Mutating a minibinder against an Alistipes DUF4251 protein

The starting design is a three-helix minibinder of 63 residues, which lays its second helix across strands and loops of its target, a DUF4251 domain-containing protein from Alistipes. All structures and binding outcomes here are predicted, not measured.

Target sequence: MKKWLLFTMLAAALTAAAQQPDRRQRSAAERQLRQQRFMERLDSMVASGDFQFLPVSMEWGPRGGSQIINDFYYYIGIFKNRLQVHIPVVIGRAMTYNAVVNFDTDKMTGFRTQRNDSGWKVSFAATDNTGTAYTFVFTIYDQTGQAILDMVSNRNLMQYSGTIVANDKLPESTDPAPPMKRGPDGKLVPEDI

Starting design: SREKRLRVARLIRRMIRELRESPNPDYMEQVMMKYFRIMIRNHGVSYAVAKAIYRRIYKRFVQ

Backbone model:
Amino acid sequence: MKKWLLFTMLAAALTAAAQQPDRRQRSAAERQLRQQRFMERLDSMVASGDFQFLPVSMEWGPRGGSQIINDFYYYIGIFKNRLQVHIPVVIGRAMTYNAVVNFDTDKMTGFRTQRNDSGWKVSFAATDNTGTAYTFVFTIYDQTGQAILDMVSNRNLMQYSGTIVANDKLPESTDPAPPMKRGPDGKLVPEDI
Amino acid sequence: SREKRLRVARLIRRMIRELRESPNPDYMEQVMMKYFRIMIRNHGVSYAVAKAIYRRIYKRFVQ
């Protein structure tokens, strides 16, 4: 199996990158700088409307049921003028059932961001493919990146606890190759592997 | 393939950079969950390989 060769090369890349200093042993000044840079990045991505919400738990009302979200596939992505929703919900009031809200739209309405002492509030509305309208209200804590999402329609009241992370900014497959150098064995390798 | 290995190596370097910029271990874990999804869904990394990468990074940076 050639998959072990791929794993070995990926492990080498992990080792080289991991030689950066351990965060748990950094000085107080370095920890303060890291925290400040994180808050600046969070502010930038929220203000530009360019971030993802990764749910960790969900609660549905008014009956107060709750559940941990263990699946890694769920998220709400905000890409400036585009919204992607893939999140579990509980639908109904008297008789309830589990479902997944899954849609992609460029028609968010009422998009608003408000800065406060502890972070941000972000709100907007959008309609799914079946015509169900949702309101979304994020309460974002800028020191930790944690957030509470209230997601409401005429059929459900959902509250999620989760985390605000950056959108994927990976290079396209056609990006220029990194600079090459010769390794100790004479083979060409990327400088930044 | 060689191109895939290079793309995944760049992905891992970006994940590690984002982990170093993370404010706490809970945030780091969510960053890793995001990259786990990206590796599998967008870059064709097998579940077994992605899980091995996840476990090694978790041990190094989150623990």
């Amino acid at each position: 199996m050639k998959k072990w060769l791929l794993f070995t090369m990926l492990a080498a890349a992990l080792t080289a990158a991991a030689q950066q200093p351990d965060r748990r042993q950094r000085s107080a000044a370095e920890r303060q700088l890291r925290q400040q840079r994180f808050m600046e990045r969070l502010d930038s991505m929220v203000a530009s409307g360019d971030f993802q919400f990764l749910p960790v738990s969900m609660e549905w009302g008014p009956r107060g049921g709750s559940q941990i979200i263990n699946d890694f596939y769920y998220y709400i992505g905000i890409f400036k003028n585009r919204l992607q929703v893939h999140i579990p919900v509980v639908i109904g009031r008297a008789m309830t059932y589990n479902a997944v809200v899954n849609f992609d739209t460029d028609k968010m309405t009422g998009f608003r961001t408000q800065r406060n002492d502890s972070g941000w509030k972000v709100s907007f509305a959008a309609t799914d493919n079946t015509g169900t309208a949702y309101t979304f209200v994020f309460t974002i804590y800028d020191q930790t990146g944690q957030a509470i999402l209230d997601m409401v329609s005429n059929r459900n009241l959902m509250q999620y606890s989760g985390t605000i992370v950056a959108n994927d900014k990976l290079p396209e497959s056609t990006d220029p190759a990194p600079p090459m150098k010769r390794g100790p064995d004479g083979k060409l390798v990327p400088e930044d592997i | 393939s060689r191109e895939k290995r290079l793309r995944v190596a760049r992905l891992i370097r970006r994940m590690i950079r984002e982990l170093r910029e993370s404010p706490n271990p809970d945030y780091m874990e969510q960053v890793m969950m995001k990259y786990f999804r990206i590796m599998i869904r967008n870059h064709g990394v097998s579940y077994a390989v992605a899980k091995a990468i996840y476990r090694r990074i978790y041990k190094r940076f989150v623990q």

On that second helix, Tyr27 nestles among the target's Phe38, Thr163, Ile164 and Val165, while Met33, Phe36, Arg37 and Ile40 gather around target Phe72. The first and third helices add contacts of their own. Each candidate is made from the best binder so far, called the template, and compared with it.

1. Is affinity gained with proline in place of Leu19, asparagine in place of Arg20, arginine in place of Met33 and valine in place of Ile38? No, predicted affinity falls sharply. In the template, Arg20 hydrogen-bonds to target Gln20, Met33 rests on target Phe72 and Ile38 meets target Asp168. Leu19 has no lasting target contact, but proline could disrupt the first helix there. The candidate cannot be placed reliably, and no single mutation can be blamed.

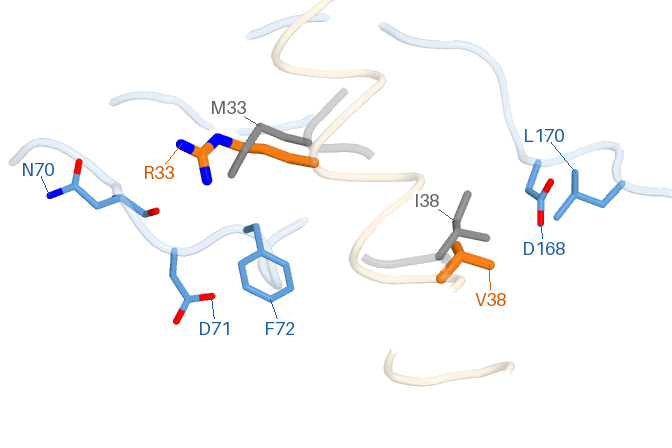
Arginine for Met33 and valine for Ile38, overlaid on the template's pose near target Phe72 and Asp168, with old side chains gray, new ones orange and target residues blue. In every panel, a dashed line is a polar contact in that particular model; the text follows the consensus of the predictions, so the two can differ.

2. Would you expect methionine in place of Gln30 to improve, impair or maintain binding? It is predicted to improve binding. Glutamine at this second-helix position touches target Thr163, whereas methionine also reaches Leu54 and Val56 on a target strand. A flexible, nonpolar chain probably suits this hydrophobic patch better than an amide. The binder shifts, and its Leu11 and Arg14 stop packing against target Leu170. This candidate becomes the template.

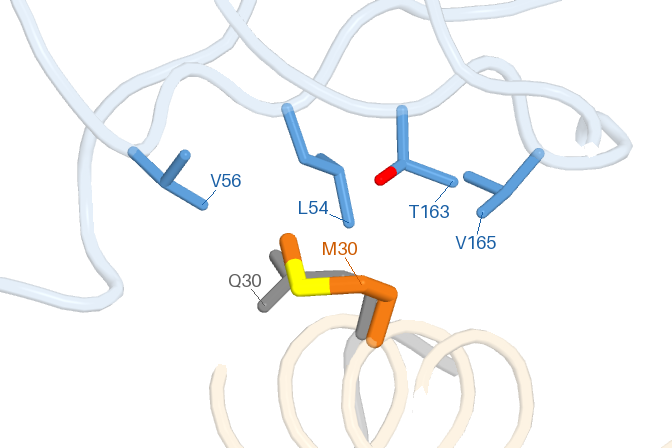
Methionine in place of Gln30, beside target Leu54, Val56, Thr163 and Val165.

3. Does a candidate with phenylalanine in place of Leu6, arginine in place of Tyr27, alanine in place of Tyr35 and phenylalanine in place of Arg37 enhance binding? No, modelled binding is greatly reduced, with no dependable pose. Leu6 only grazes target Met9, but Tyr27, Tyr35 and Arg37 hydrogen-bond to the target's Ile164 backbone, Asp168 and Gln52, respectively. Disturbing these bonds and the packing around Tyr27 and Arg37 may explain the loss, though the effects cannot be separated.

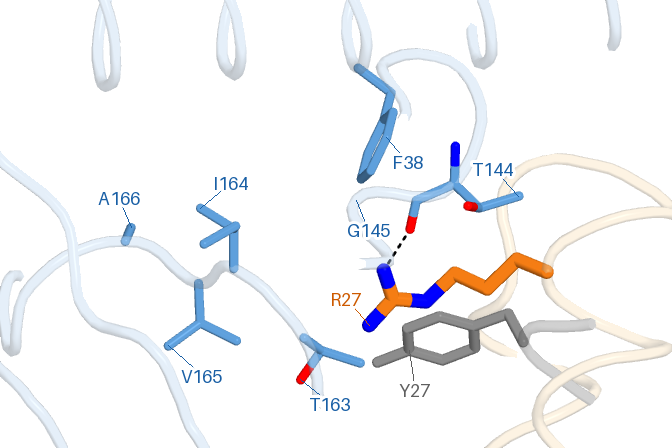
Arginine in place of Tyr27, near target Phe38, Thr163, Ile164 and Val165.

4. With glutamine in place of Met28, does binding go down? Yes, predicted binding drops steeply. The binder moves, yet neither side chain keeps a target contact, so contacts do not explain the result. Methionine may help hold the second helix within the binder's fold.

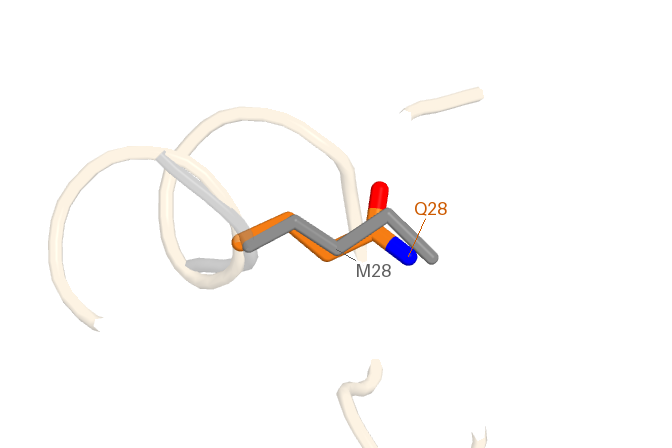
Glutamine in place of Met28, with the template overlaid on the new pose.

5. Is binding lower or higher with leucine in place of Phe36? Neither, as the prediction is essentially the same. Both residues lie against Phe72 in a target loop, suggesting that this contact needs no aromatic partner. The pose adjusts and binder Tyr27 picks up target Gly145, but the mutation is not kept.

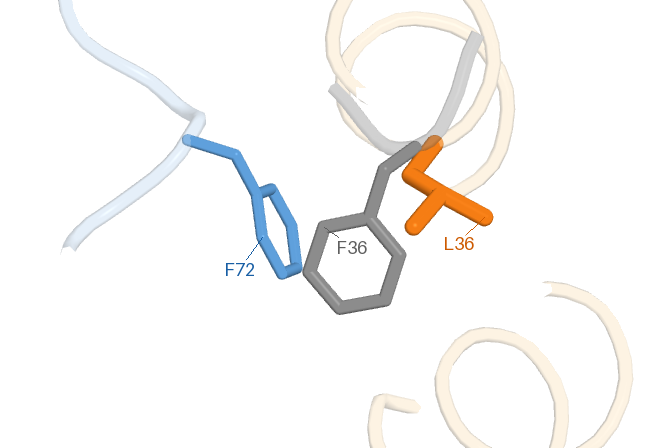
Leucine in place of Phe36 beside target Phe72, with the template overlaid on the new pose.

6. Does affinity rise with methionine in place of Ser22, glutamine in place of Arg37, and valine in place of both Arg41 and Asn42? No, computed affinity is far lower, and no convincing pose emerges. In the template, Arg37 bonds to target Gln52 and lies against the target's Phe72, Tyr73 and Tyr75, while Arg41 also meets that Tyr73. Binder Ser22 and Asn42 make little or no contact. Arginine pairs well with aromatic rings, so losing both is a plausible but unisolated cause.

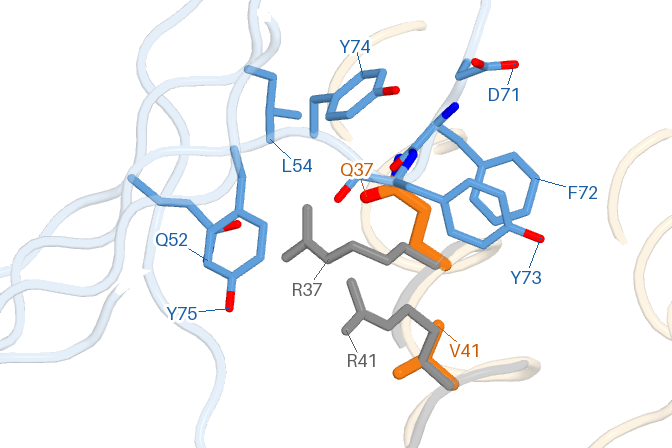
Glutamine for Arg37 and valine for Arg41, overlaid on the template's pose near target Gln52, Phe72, Tyr73 and Tyr75.

7. Will glutamate in place of Leu19 improve, impair or maintain binding? It is predicted to impair binding severely, leaving the binder's position uncertain. Leu19 has no stable target contact to lose. Its hydrophobic side chain may instead support the fold, which would also fit the loss in the candidate carrying proline here.

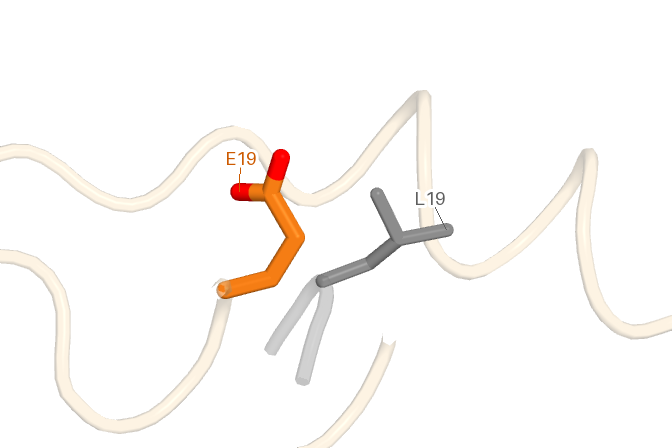
Glutamate in place of Leu19, overlaid on the template's pose.

8. Does glutamine in place of Arg14 enhance binding? Yes, modelled binding improves. Arginine on the first helix hydrogen-bonds to the backbone of target Lys169, whereas glutamine merely brushes target Leu170 in a shifted pose. These contacts do not explain the gain, although removing a positive charge near a lysine might help. Gln14 joins Met30 in the template.

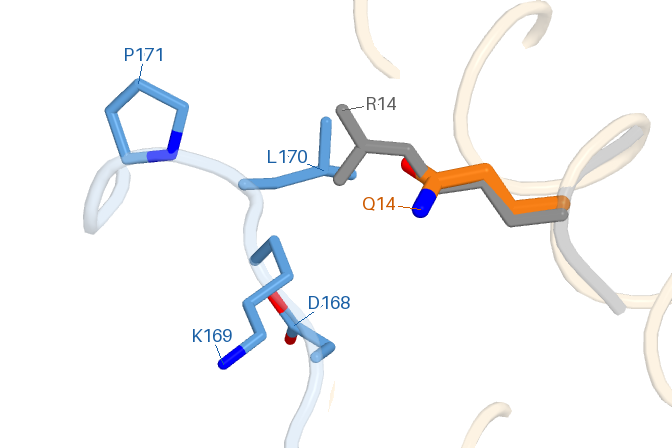
Glutamine in place of Arg14, near target Asp168, Lys169, Leu170 and Pro171.

9. With alanine in place of Ser22, does binding decline? Yes, it is predicted to decline. Either residue in this binder loop only skims target Arg34, so contacts offer little explanation. The pose changes, perhaps because serine's hydroxyl helps shape the turn between the first two helices.

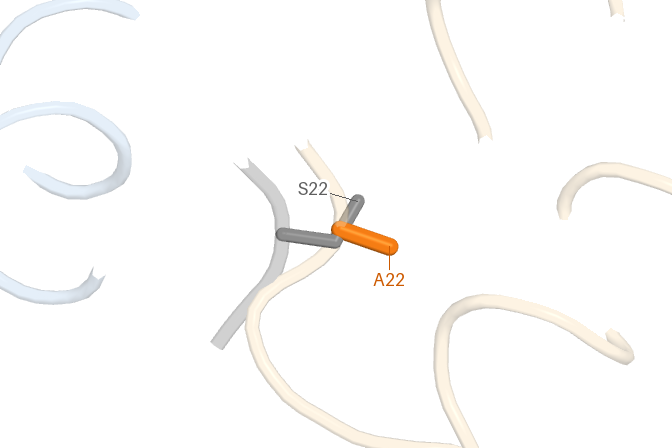
Alanine in place of the binder's Ser22.

10. Is binding lower or higher with tyrosine in place of Pro23? It is predicted to be much lower. Proline in the same loop sits against Phe38 on a target helix, while the tyrosine candidate finds no reliable placement. Proline's compact, rigid ring probably supplies a fit and loop shape that tyrosine cannot.

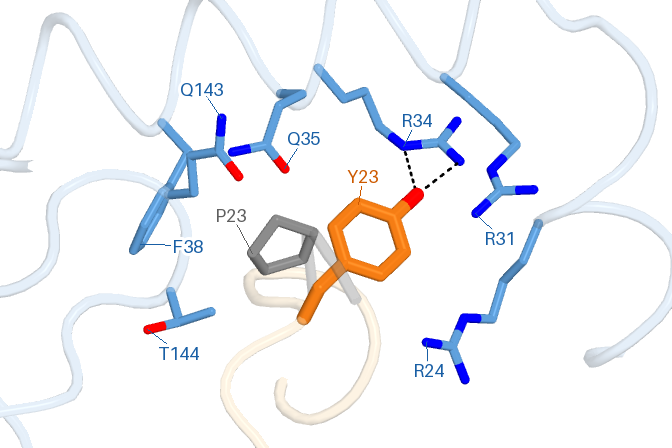
Tyrosine in place of Pro23, near target Arg34, Gln35 and Phe38.

11. Is lysine in place of Phe36 a gain-of-affinity mutation? No, predicted affinity is about unchanged, and the template stays. Lysine still touches target Phe72, presumably through its hydrocarbon stem, echoing the tolerance for leucine. A shift brings binder Lys34 against target Gln52, but also puts binder Glu18 near the similarly negative target Asp168.

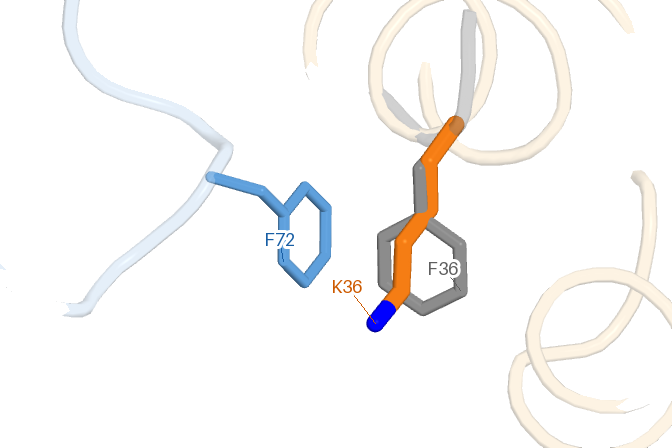
Lysine in place of Phe36, beside target Phe72.

12. Would valine in place of Ile12, serine in place of Met30, lysine in place of Ile40 and methionine in place of Arg56 improve, impair or maintain binding? Together they greatly impair predicted binding. Ser30 hydrogen-bonds to target Thr163 but gives up the target's Leu54 and Val56. Lys40 only grazes target Tyr73, where isoleucine met the target's Phe72 and Pro178. In the altered pose, binder Val12 and Val45 reach target Met9 and Met1, respectively, and position 56 still lacks a steady contact. Lost hydrophobic packing is a likely cause, though no mutation is tested alone.

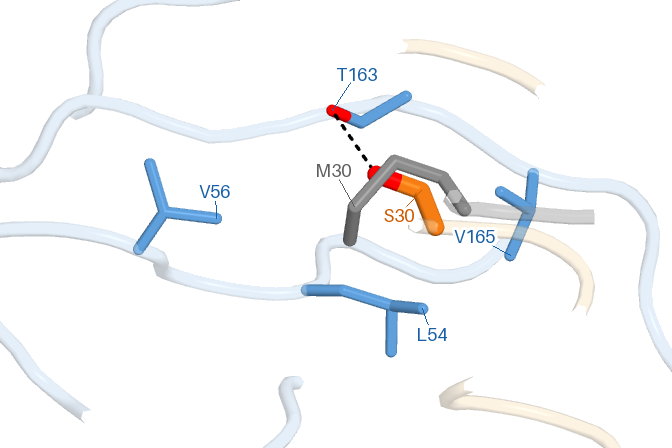
Serine in place of Met30, near target Leu54, Val56, Thr163 and Val165.

13. Do arginine in place of Met33, lysine in place of Phe36, valine in place of Ile38 and valine in place of Ile57 enhance binding? Yes, computed binding improves, and all four enter the template. As before, binder positions 33 and 36 touch target Phe72, position 38 meets target Asp168, and position 57 has no lasting contact. Binder Val49 newly reaches target Met9. Positive side chains may suit the phenylalanine ring, but Lys36 alone is neutral, so the credit belongs to the set. Arg33 and Val38 also appear in the first candidate, pointing suspicion there toward Pro19 or Asn20.

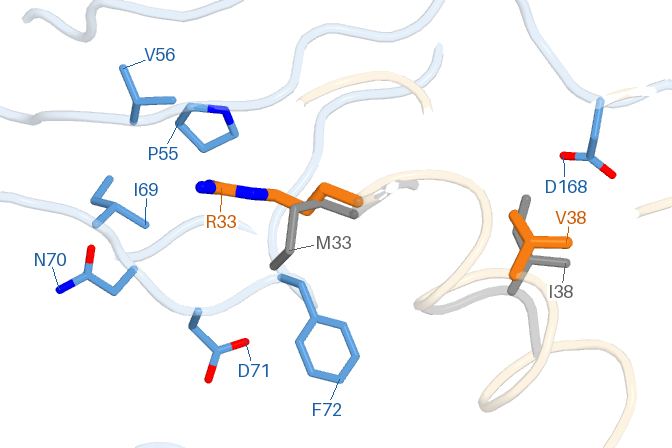
Arginine for Met33 and valine for Ile38, near target Asp71, Phe72 and Asp168.

14. With methionine in place of Lys4, does binding go down? Yes, modelled binding falls a long way. Neither residue holds a target contact, but the binder repositions, its Ile16 gaining target Ala17 and its Leu11 losing a restored contact with target Leu170. The contacts leave so large a loss unexplained.

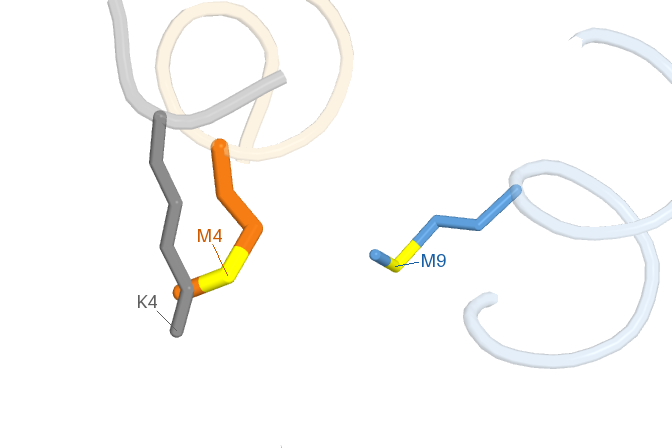
Methionine in place of Lys4 near target Met9, with the template overlaid on the new pose.

15. Is binding lower or higher with methionine in place of Leu11, lysine in place of Ile12, arginine in place of Glu21 and glycine in place of Ala52? It is predicted to be far lower, with no trustworthy pose. Binder Glu21 forms a salt bridge with target Arg41, so reversing its charge could cause repulsion. Leu11 touches target Leu170, while Ile12 and Ala52 lack steady target contacts but may support the fold. Any of the four could contribute.

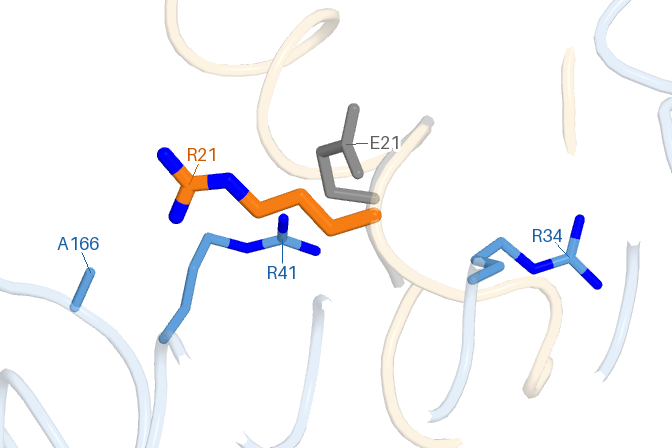
Arginine in place of Glu21, overlaid on the template's pose near target Arg34, Arg41 and Ala166.

The best design is candidate 13, predicted to bind far better than the start, with a confidently modelled interface. It carries Gln14, Met30, Arg33, Lys36, Val38 and Val57.

Final design: SREKRLRVARLIRQMIRELRESPNPDYMEMVMRKYKRVMIRNHGVSYAVAKAIYRRVYKRFVQ

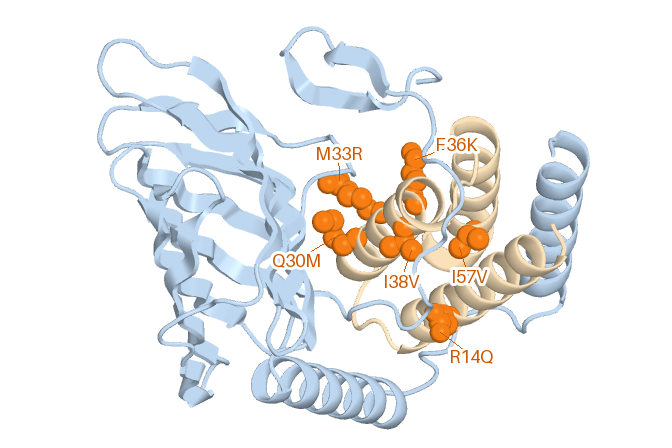
The final complex, with the target pale blue, the binder pale orange and side chains that differ from the start as orange spheres.

The predictions favor an interface carried by the binder's second helix: Tyr27 against target Phe38 and the Thr163 to Val165 strand, a long nonpolar residue at 30 reaching target Leu54 and Val56, and Arg37 and Ile40 at the target's aromatic loop around Phe72. Binder position 36 accepts phenylalanine, leucine or lysine, and 33 accepts methionine or arginine. Elsewhere they favor Pro23 against target Phe38, an acidic residue at 21 facing target Arg41, and glutamine over arginine at 14. They disfavor tyrosine at 23, alanine at 22, glutamate at 19, glutamine at 28 and methionine at 4, so even binder positions with little target contact are not necessarily free to change.